Reading an antibody interface on a bacterial globin

The binder, an antibody Fv, covers a mostly helical surface of a globin from the Terrabacteria group, where hydrophobic side chains lie among charged ones. Every structure and binding outcome here comes from computation, and none has been measured.

Target sequence: MEQTLYDQVGGEPFFEKLVAAFYVAIEQDELLRPMYPEDLEDSKRTMVLFLSQYWGGPTTYMQERGHPRLRMRHAPFRITKMARDHWMIAMSSALESVRSELTVDQFEEMTAYFEMAAHQMRNV

Starting design: VH: EVQLVQSGAEVKKPGESLNISCKASGYSFANHYIAWVRQLPGKGLEWMGIIYPGDSDIRYSPSFQGQVTISADKSISTAYLQWRSLKASDSAVYYCARQAWIVRLMGLWGRGTLVTVSS VL: QSVLTQPPSVSGAPGQRVTISCAGSSSNLGERNVVYWYQQLPGTAPKLLIYGNDERASGVPDRFSGSKSGTSASLAITGLQAEDEADYYCQSSDSKNPSDAVFGTGTKVTVL

The two are predicted to dock like this:
Amino acid sequence: MEQTLYDQVGGEPFFEKLVAAFYVAIEQDELLRPMYPEDLEDSKRTMVLFLSQYWGGPTTYMQERGHPRLRMRHAPFRITKMARDHWMIAMSSALESVRSELTVDQFEEMTAYFEMAAHQMRNV
Amino acid sequence: EVQLVQSGAEVKKPGESLNISCKASGYSFANHYIAWVRQLPGKGLEWMGIIYPGDSDIRYSPSFQGQVTISADKSISTAYLQWRSLKASDSAVYYCARQAWIVRLMGLWGRGTLVTVSS
Amino acid sequence: QSVLTQPPSVSGAPGQRVTISCAGSSSNLGERNVVYWYQQLPGTAPKLLIYGNDERASGVPDRFSGSKSGTSASLAITGLQAEDEADYYCQSSDSKNPSDAVFGTGTKVTVL
């Protein structure tokens, strides 16, 4: 039976920890913070659900929020190169906070995903 | 299986151009950064710059800006390092490495390309 | 040009412990910077040894350990063996240029 990355890293609690650390960094970044809603709790939950599903966990994100490609307002997320770099630094901080829970291969896989996601968000 | 295969050693004269290559296999080339690292004879490692092949986003170390050109061809999974006019001081081993930009980790390295520039 | 300072060489007899320091500044080896270590055996490419300040890469013996404190990092090799004779590099980042990797000056380990 093949184990998903979600299961390998400890399931939803791992992603809750990762996302919490990410949003701590977001809250302290003067460039990024205005790009997010005043109340971050829905953003945090959305990210936990999305990442959980992306790496093979429950399909709760799709059931509550619709298929990512089929959402009515699903447009390419667009940010400047400077904001992307800030976003990647915030994510780097979050990933380092959980690195002891990851093998080097898992760590590299997750960093590659977030790098790809950041490049897809860039528009300038 | 996952590897970076670099082009062979080069012996050149000052003023000549050069293009060395780094061919990736076993992974998605477009979605991973390639960095170039110089090692002068008997010296340490120097980071030269990085490219994201998917959109050709390139960053050079200030020490190498204008000295070399980094590029990539996604269709053949190959990154390049180019000189327009070589100097004797360019004699070195040049490595390509897959770099995780977000955390600066270099987990996969090519074997290096020896470049000798002498009159 | 940003660089991390390492001793040019360290030596030890088989079975002994050696340490390699890596000194930086708050901008390239501060609280937000993460340190990696690479081993370069004679005539070969560098190979990842330590990532995330203190985590061993796959296949790296537990006699290798990393640590970081303040603006300094350290690699320790216990139970020194002849095969450990190599060059060792620390690597971090540059806060002014976040995408830039910054290498240490390198340390040759000699086994006596």

Numbering is sequential along each chain. Binder residues are labelled heavy-chain or light-chain, and all others belong to the target. Each mutant is made from, and compared with, the reference: the best design so far, initially the starting one.

1. Problem: Light-chain Tyr51, a framework residue, rests against target Val104 and hydrogen-bonds to the backbone of Leu102 and Val104. Is the Tyr51Leu mutant predicted to strengthen or weaken binding? Solution: It is predicted to weaken it greatly, and the reference stands. No reliable bound arrangement emerges. Leucine lacks both the ring and the hydroxyl, which probably anchor this edge of the site.

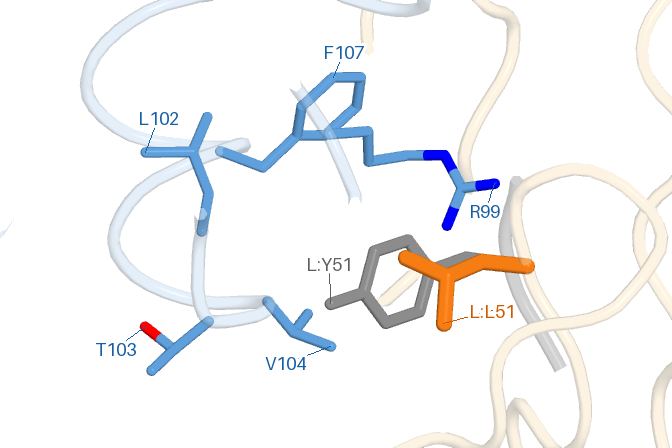
Light-chain Tyr51Leu near Arg99, Leu102 and Val104, with the old side chain gray, the new one orange and target residues blue. Dashes in these pictures mark polar contacts in a single prediction; the discussion ignores those that don't recur across predictions.

2. Problem: Heavy-chain Gly107, in CDR-H3, only grazes target Glu108. Is it true that Gly107Arg would leave binding unaffected? Solution: No, predicted binding rises, and this mutant becomes the reference. Arginine lies against Val104 and forms salt bridges with Asp105 and Glu108. Its length and positive charge appear to suit this acidic patch.

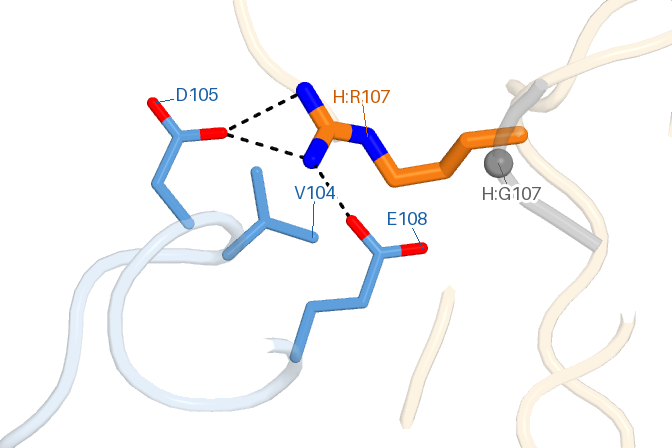
Heavy-chain Gly107Arg with target Val104, Asp105 and Glu108.

3. Problem: Light-chain Pro98, in CDR-L3, contacts target Ile89. Is binding preserved, improved or reduced following Pro98Ser? Solution: Predicted binding is preserved, and the edit is not kept. Serine still touches Ile89, suggesting that the proline ring is dispensable. Heavy-chain Arg59 gains a salt bridge with Asp85 but approaches the like-charged Arg84, effects that may cancel.

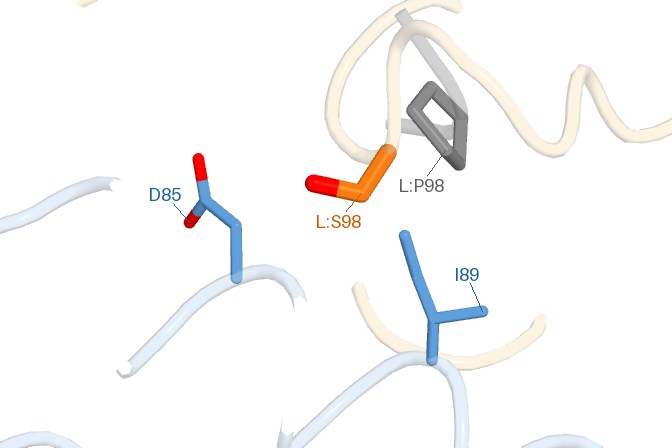
Light-chain Pro98Ser with target Asp85 and Ile89.

4. Problem: Heavy-chain Asp55, in CDR-H2, touches and hydrogen-bonds to target His119, while heavy-chain Arg107 pairs with Asp105 and Glu108. Are Asp55Gln and Arg107Val together predicted to strengthen or weaken binding? Solution: They are predicted to weaken it, so both are dropped. Glutamine keeps the His119 contacts and adds a bond to its backbone, while valine merely touches Glu108. The lost salt bridges are a plausible cause, though this mutant cannot separate the edits.

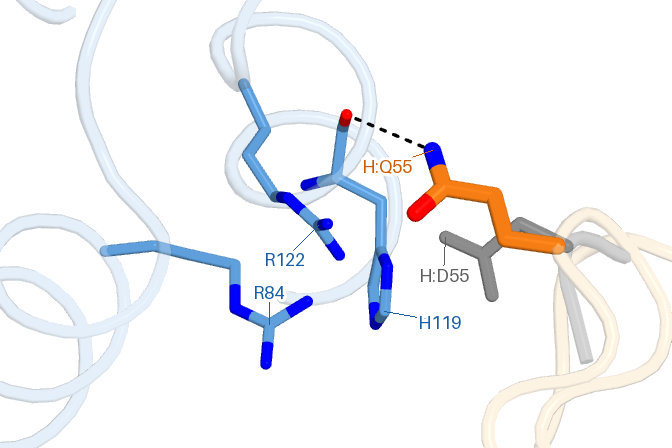
Heavy-chain Asp55Gln with target Arg84, His119 and Arg122.

5. Problem: Heavy-chain Ile102, in CDR-H3, sits against target Met88, Ile89 and Ser92. Is it true that Ile102Leu would leave binding unaffected? Solution: Yes, it is essentially unaffected in the prediction, and the reference is unchanged. Leucine meets the same residues, presumably because the two isomers offer similar bulk and reach.

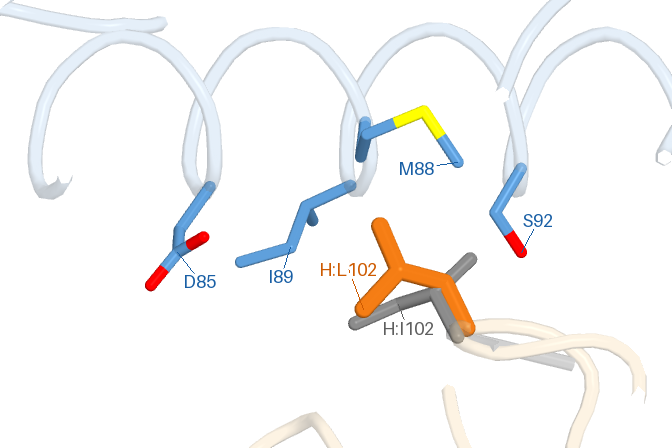
Heavy-chain Ile102Leu with target Met88, Ile89 and Ser92.

6. Problem: Heavy-chain Arg107 touches target Val104 and forms salt bridges with Asp105 and Glu108. Is binding preserved, improved or reduced following Arg107Thr? Solution: Predicted binding is reduced, so arginine stays. Threonine touches and hydrogen-bonds to Glu108 alone, and heavy-chain Leu105 loses its contact with that residue. A short neutral side chain seems a poor substitute for a long cation, consistent with the valine mutant.

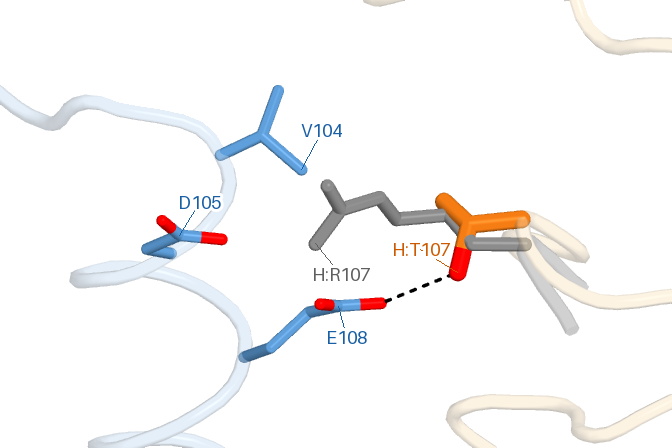
Heavy-chain Arg107Thr with target Val104, Asp105 and Glu108.

7. Problem: Heavy-chain Ala100, in CDR-H3, just brushes target Thr111 and Glu115, and light-chain Pro98 touches Ile89. Are heavy-chain Ala100Leu and light-chain Pro98Leu together predicted to strengthen or weaken binding? Solution: They are predicted to strengthen it, and both enter the reference. Heavy-chain Leu100 lies across Phe107, Glu108, Thr111 and Ala112, while light-chain Leu98 reaches Asp85 as well as Ile89. The larger side chains probably fill spare room, but neither can be credited alone.

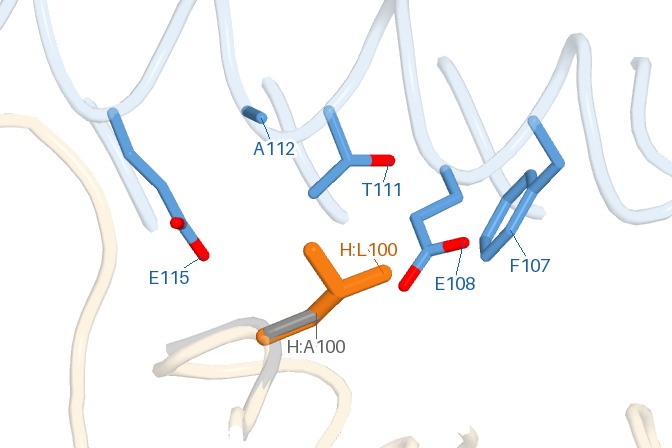
Heavy-chain Ala100Leu with target Phe107, Glu108, Thr111 and Ala112.

8. Problem: Heavy-chain Leu105, in CDR-H3, leans on target Phe107. Is it true that Leu105Ile would leave binding unaffected? Solution: No, computed binding drops, and leucine is retained. Isoleucine still meets Phe107, but heavy-chain Leu100 loses that contact and heavy-chain Arg98 loses its salt bridge with Glu108. Branching nearer the backbone may disturb the loop, although the contacts do not settle the cause.

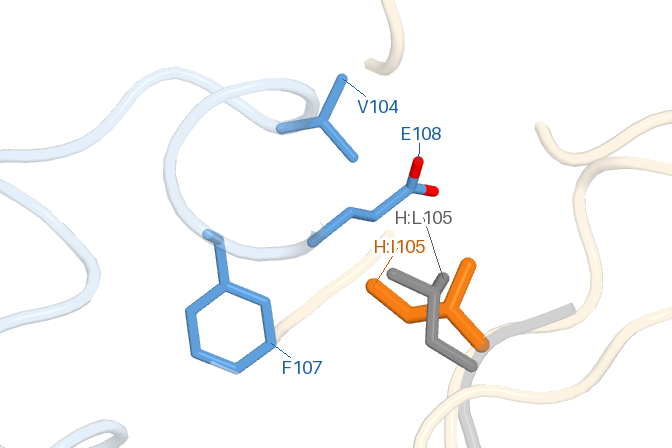
Heavy-chain Leu105Ile with target Val104, Phe107 and Glu108.

9. Problem: Heavy-chain Tyr52, in CDR-H2, rests against target His119, and light-chain Ser58, in CDR-L2, skims Val104. Is binding preserved, improved or reduced following heavy-chain Tyr52Met with light-chain Ser58Trp? Solution: Predicted binding is sharply reduced, and neither edit is kept. The complex cannot be modelled with confidence. Removing the ring beside His119, adding bulk near Val104, or both could be responsible.

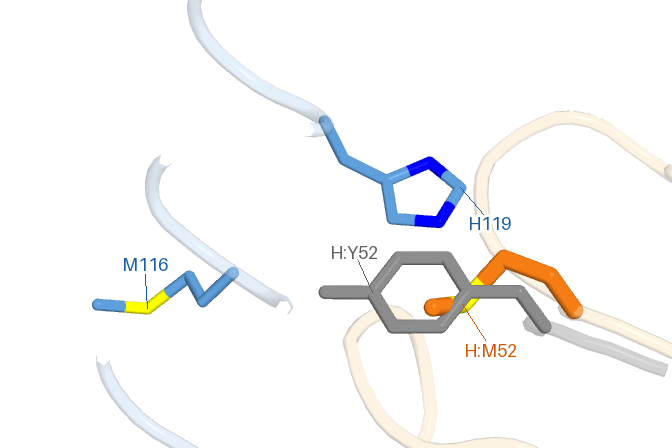
Heavy-chain Tyr52Met with target Met116 and His119.

10. Problem: Heavy-chain Tyr52 contacts target His119, while light-chain Tyr51 touches Val104 and hydrogen-bonds to its backbone. Are heavy-chain Tyr52Ile and light-chain Tyr51Arg together predicted to strengthen or weaken binding? Solution: They are predicted to weaken it greatly, so the reference stands. There is no dependable pose to inspect. Aromatic rings vanish from both ends of the site, and either loss might suffice, given the earlier light-chain Tyr51Leu result.

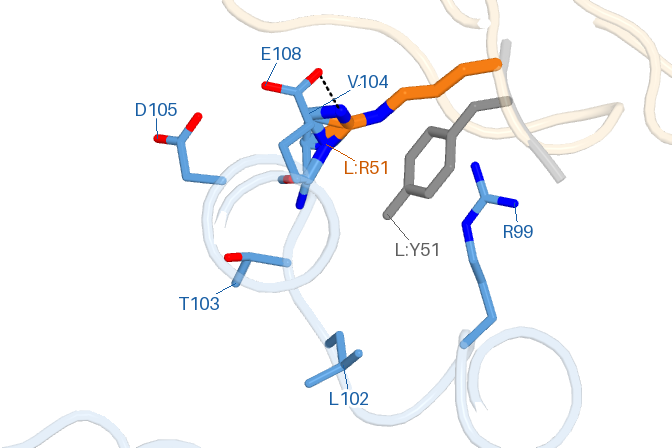
Light-chain Tyr51Arg with target Arg99, Leu102, Val104 and Asp105.

11. Problem: Heavy-chain Val103, in CDR-H3, touches target Phe107. Is it true that Val103Thr would leave binding unaffected? Solution: No, predicted binding falls, and valine stays. Threonine keeps the contact, while elsewhere heavy-chain Asp57 loses its salt bridge with Lys81 and CDR-H3 gains contacts with Glu115. Threonine is shaped much like valine, so the likely cost is a polar hydroxyl in hydrophobic surroundings.

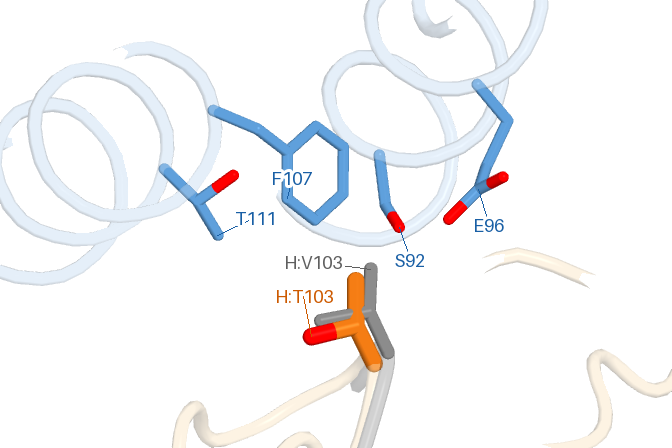
Heavy-chain Val103Thr with target Glu96, Phe107 and Thr111.

12. Problem: Heavy-chain Tyr52 lies against target His119. Is binding preserved, improved or reduced following Tyr52Ser alone? Solution: It is greatly reduced in the prediction, and the edit is discarded. Serine scarcely reaches His119, and heavy-chain Arg59 loses its salt bridge with Asp85. The broad ring probably supports the histidine, which also fits both double mutants lacking this tyrosine.

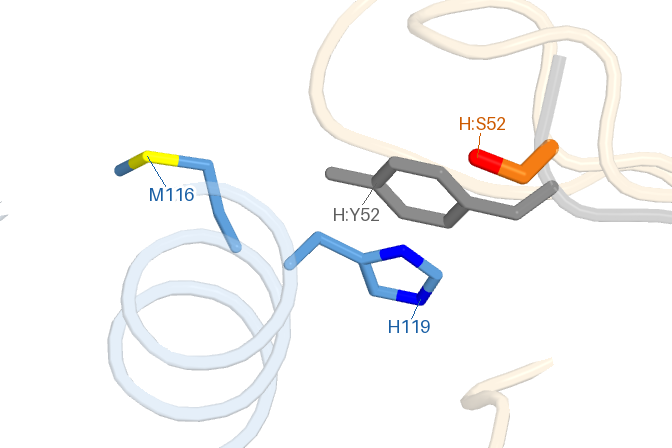
Heavy-chain Tyr52Ser with target Met116 and His119.

13. Problem: Light-chain Gly52, in CDR-L2, hydrogen-bonds through its backbone to target Arg99. Is the Gly52Asp mutant predicted to strengthen or weaken binding? Solution: It is predicted to weaken it greatly, so glycine remains. Aspartate keeps the bond and presses against Arg99 without forming a salt bridge, while heavy-chain Leu105 loses Phe107. The contacts explain little of so large a drop, but there may be no room for a side chain.

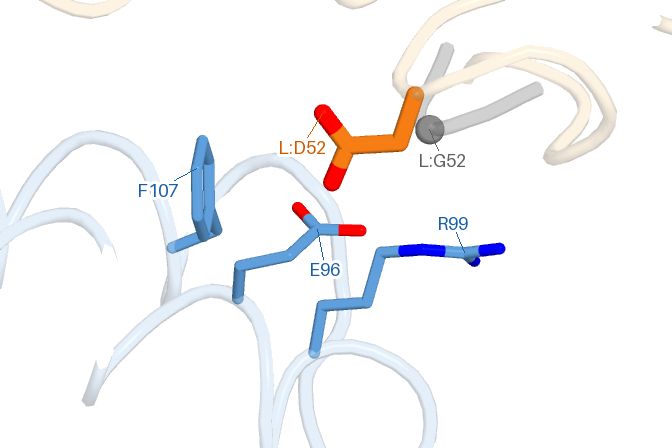
Light-chain Gly52Asp with target Glu96, Arg99 and Phe107.

14. Problem: Light-chain Val34, in CDR-L1, sits against target Glu96. Is it true that Val34Asn would leave binding unaffected? Solution: No, modelled binding drops, and the reference is unchanged. Asparagine trades the packing contact for a hydrogen bond to Glu96. That bond may not repay the cost of stripping water from two polar groups.

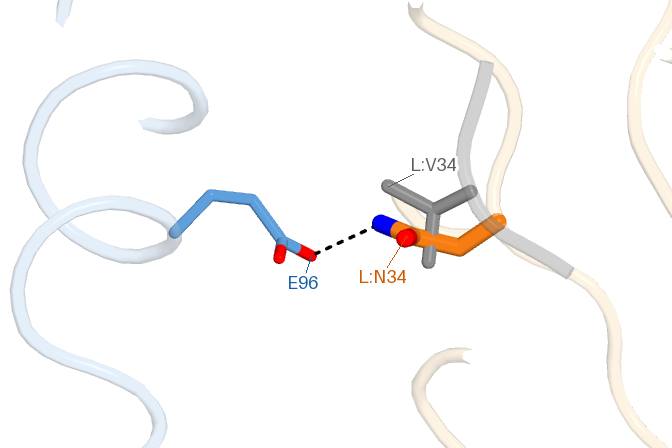
Light-chain Val34Asn with target Glu96.

15. Problem: Heavy-chain Ile102 contacts target Met88, Ile89 and Ser92. Is binding preserved, improved or reduced following Ile102Met? Solution: Predicted binding is improved, and this mutant becomes the reference. Methionine gives up Ile89, keeps Met88 and Ser92, and reaches Met91, Thr111, Phe114 and Glu115, while its backbone hydrogen-bonds to Ser92 and Glu115. Its flexible, unbranched chain seems to slip deeper between the helices than isoleucine or leucine, outweighing salt bridges lost elsewhere with Glu108 and Arg99.

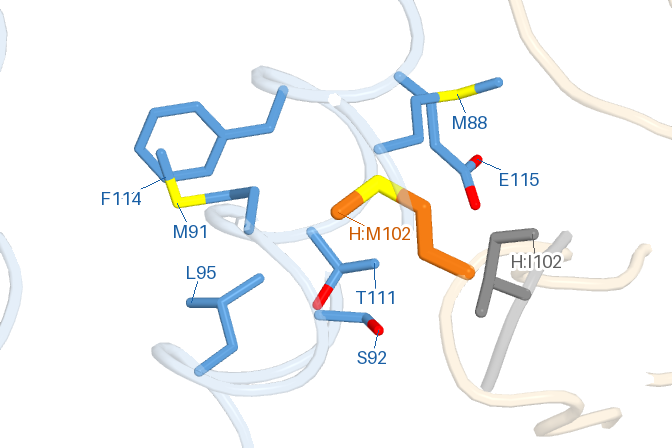
Heavy-chain Ile102Met with target Met88, Met91, Ser92, Thr111, Phe114 and Glu115.

The best design overall carries heavy-chain Ala100Leu, Ile102Met and Gly107Arg with light-chain Pro98Leu. It is predicted to bind far better than the starting design, through a confidently modelled interface.

Final design: VH: EVQLVQSGAEVKKPGESLNISCKASGYSFANHYIAWVRQLPGKGLEWMGIIYPGDSDIRYSPSFQGQVTISADKSISTAYLQWRSLKASDSAVYYCARQLWMVRLMRLWGRGTLVTVSS VL: QSVLTQPPSVSGAPGQRVTISCAGSSSNLGERNVVYWYQQLPGTAPKLLIYGNDERASGVPDRFSGSKSGTSASLAITGLQAEDEADYYCQSSDSKNLSDAVFGTGTKVTVL

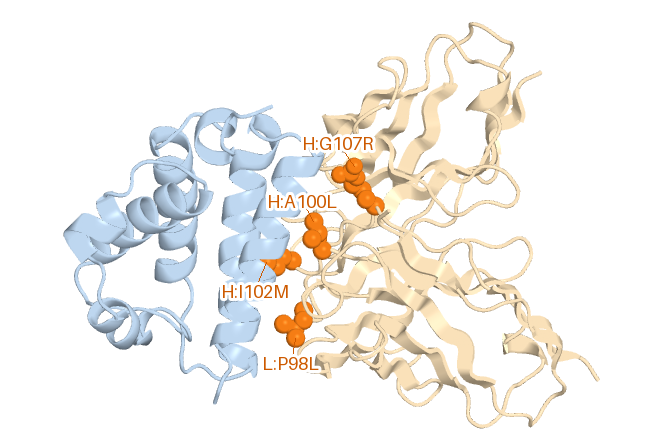
The whole final complex, with the target pale blue, the binder pale orange and side chains that differ from the start as orange spheres.

On this target, the predictions favor a hydrophobic CDR-H3 at the centre of the site. Heavy-chain position 102 does best with a long, flexible side chain reaching Met91 and Phe114, while heavy-chain Val103 and Leu105 cover Phe107. Leucines at heavy-chain 100 and light-chain 98 are favored as a pair. Around this centre, the predictions favor a long cation at heavy-chain 107 for Asp105 and Glu108, and a tyrosine at each end: heavy-chain Tyr52 against His119 and light-chain Tyr51 beside Val104.

The predictions argue against replacing either tyrosine, shortening and neutralizing heavy-chain Arg107, or putting aspartate in place of light-chain Gly52. They also disfavor isoleucine at heavy-chain 105 and polar substitutes for heavy-chain Val103 or light-chain Val34, even when a new hydrogen bond forms.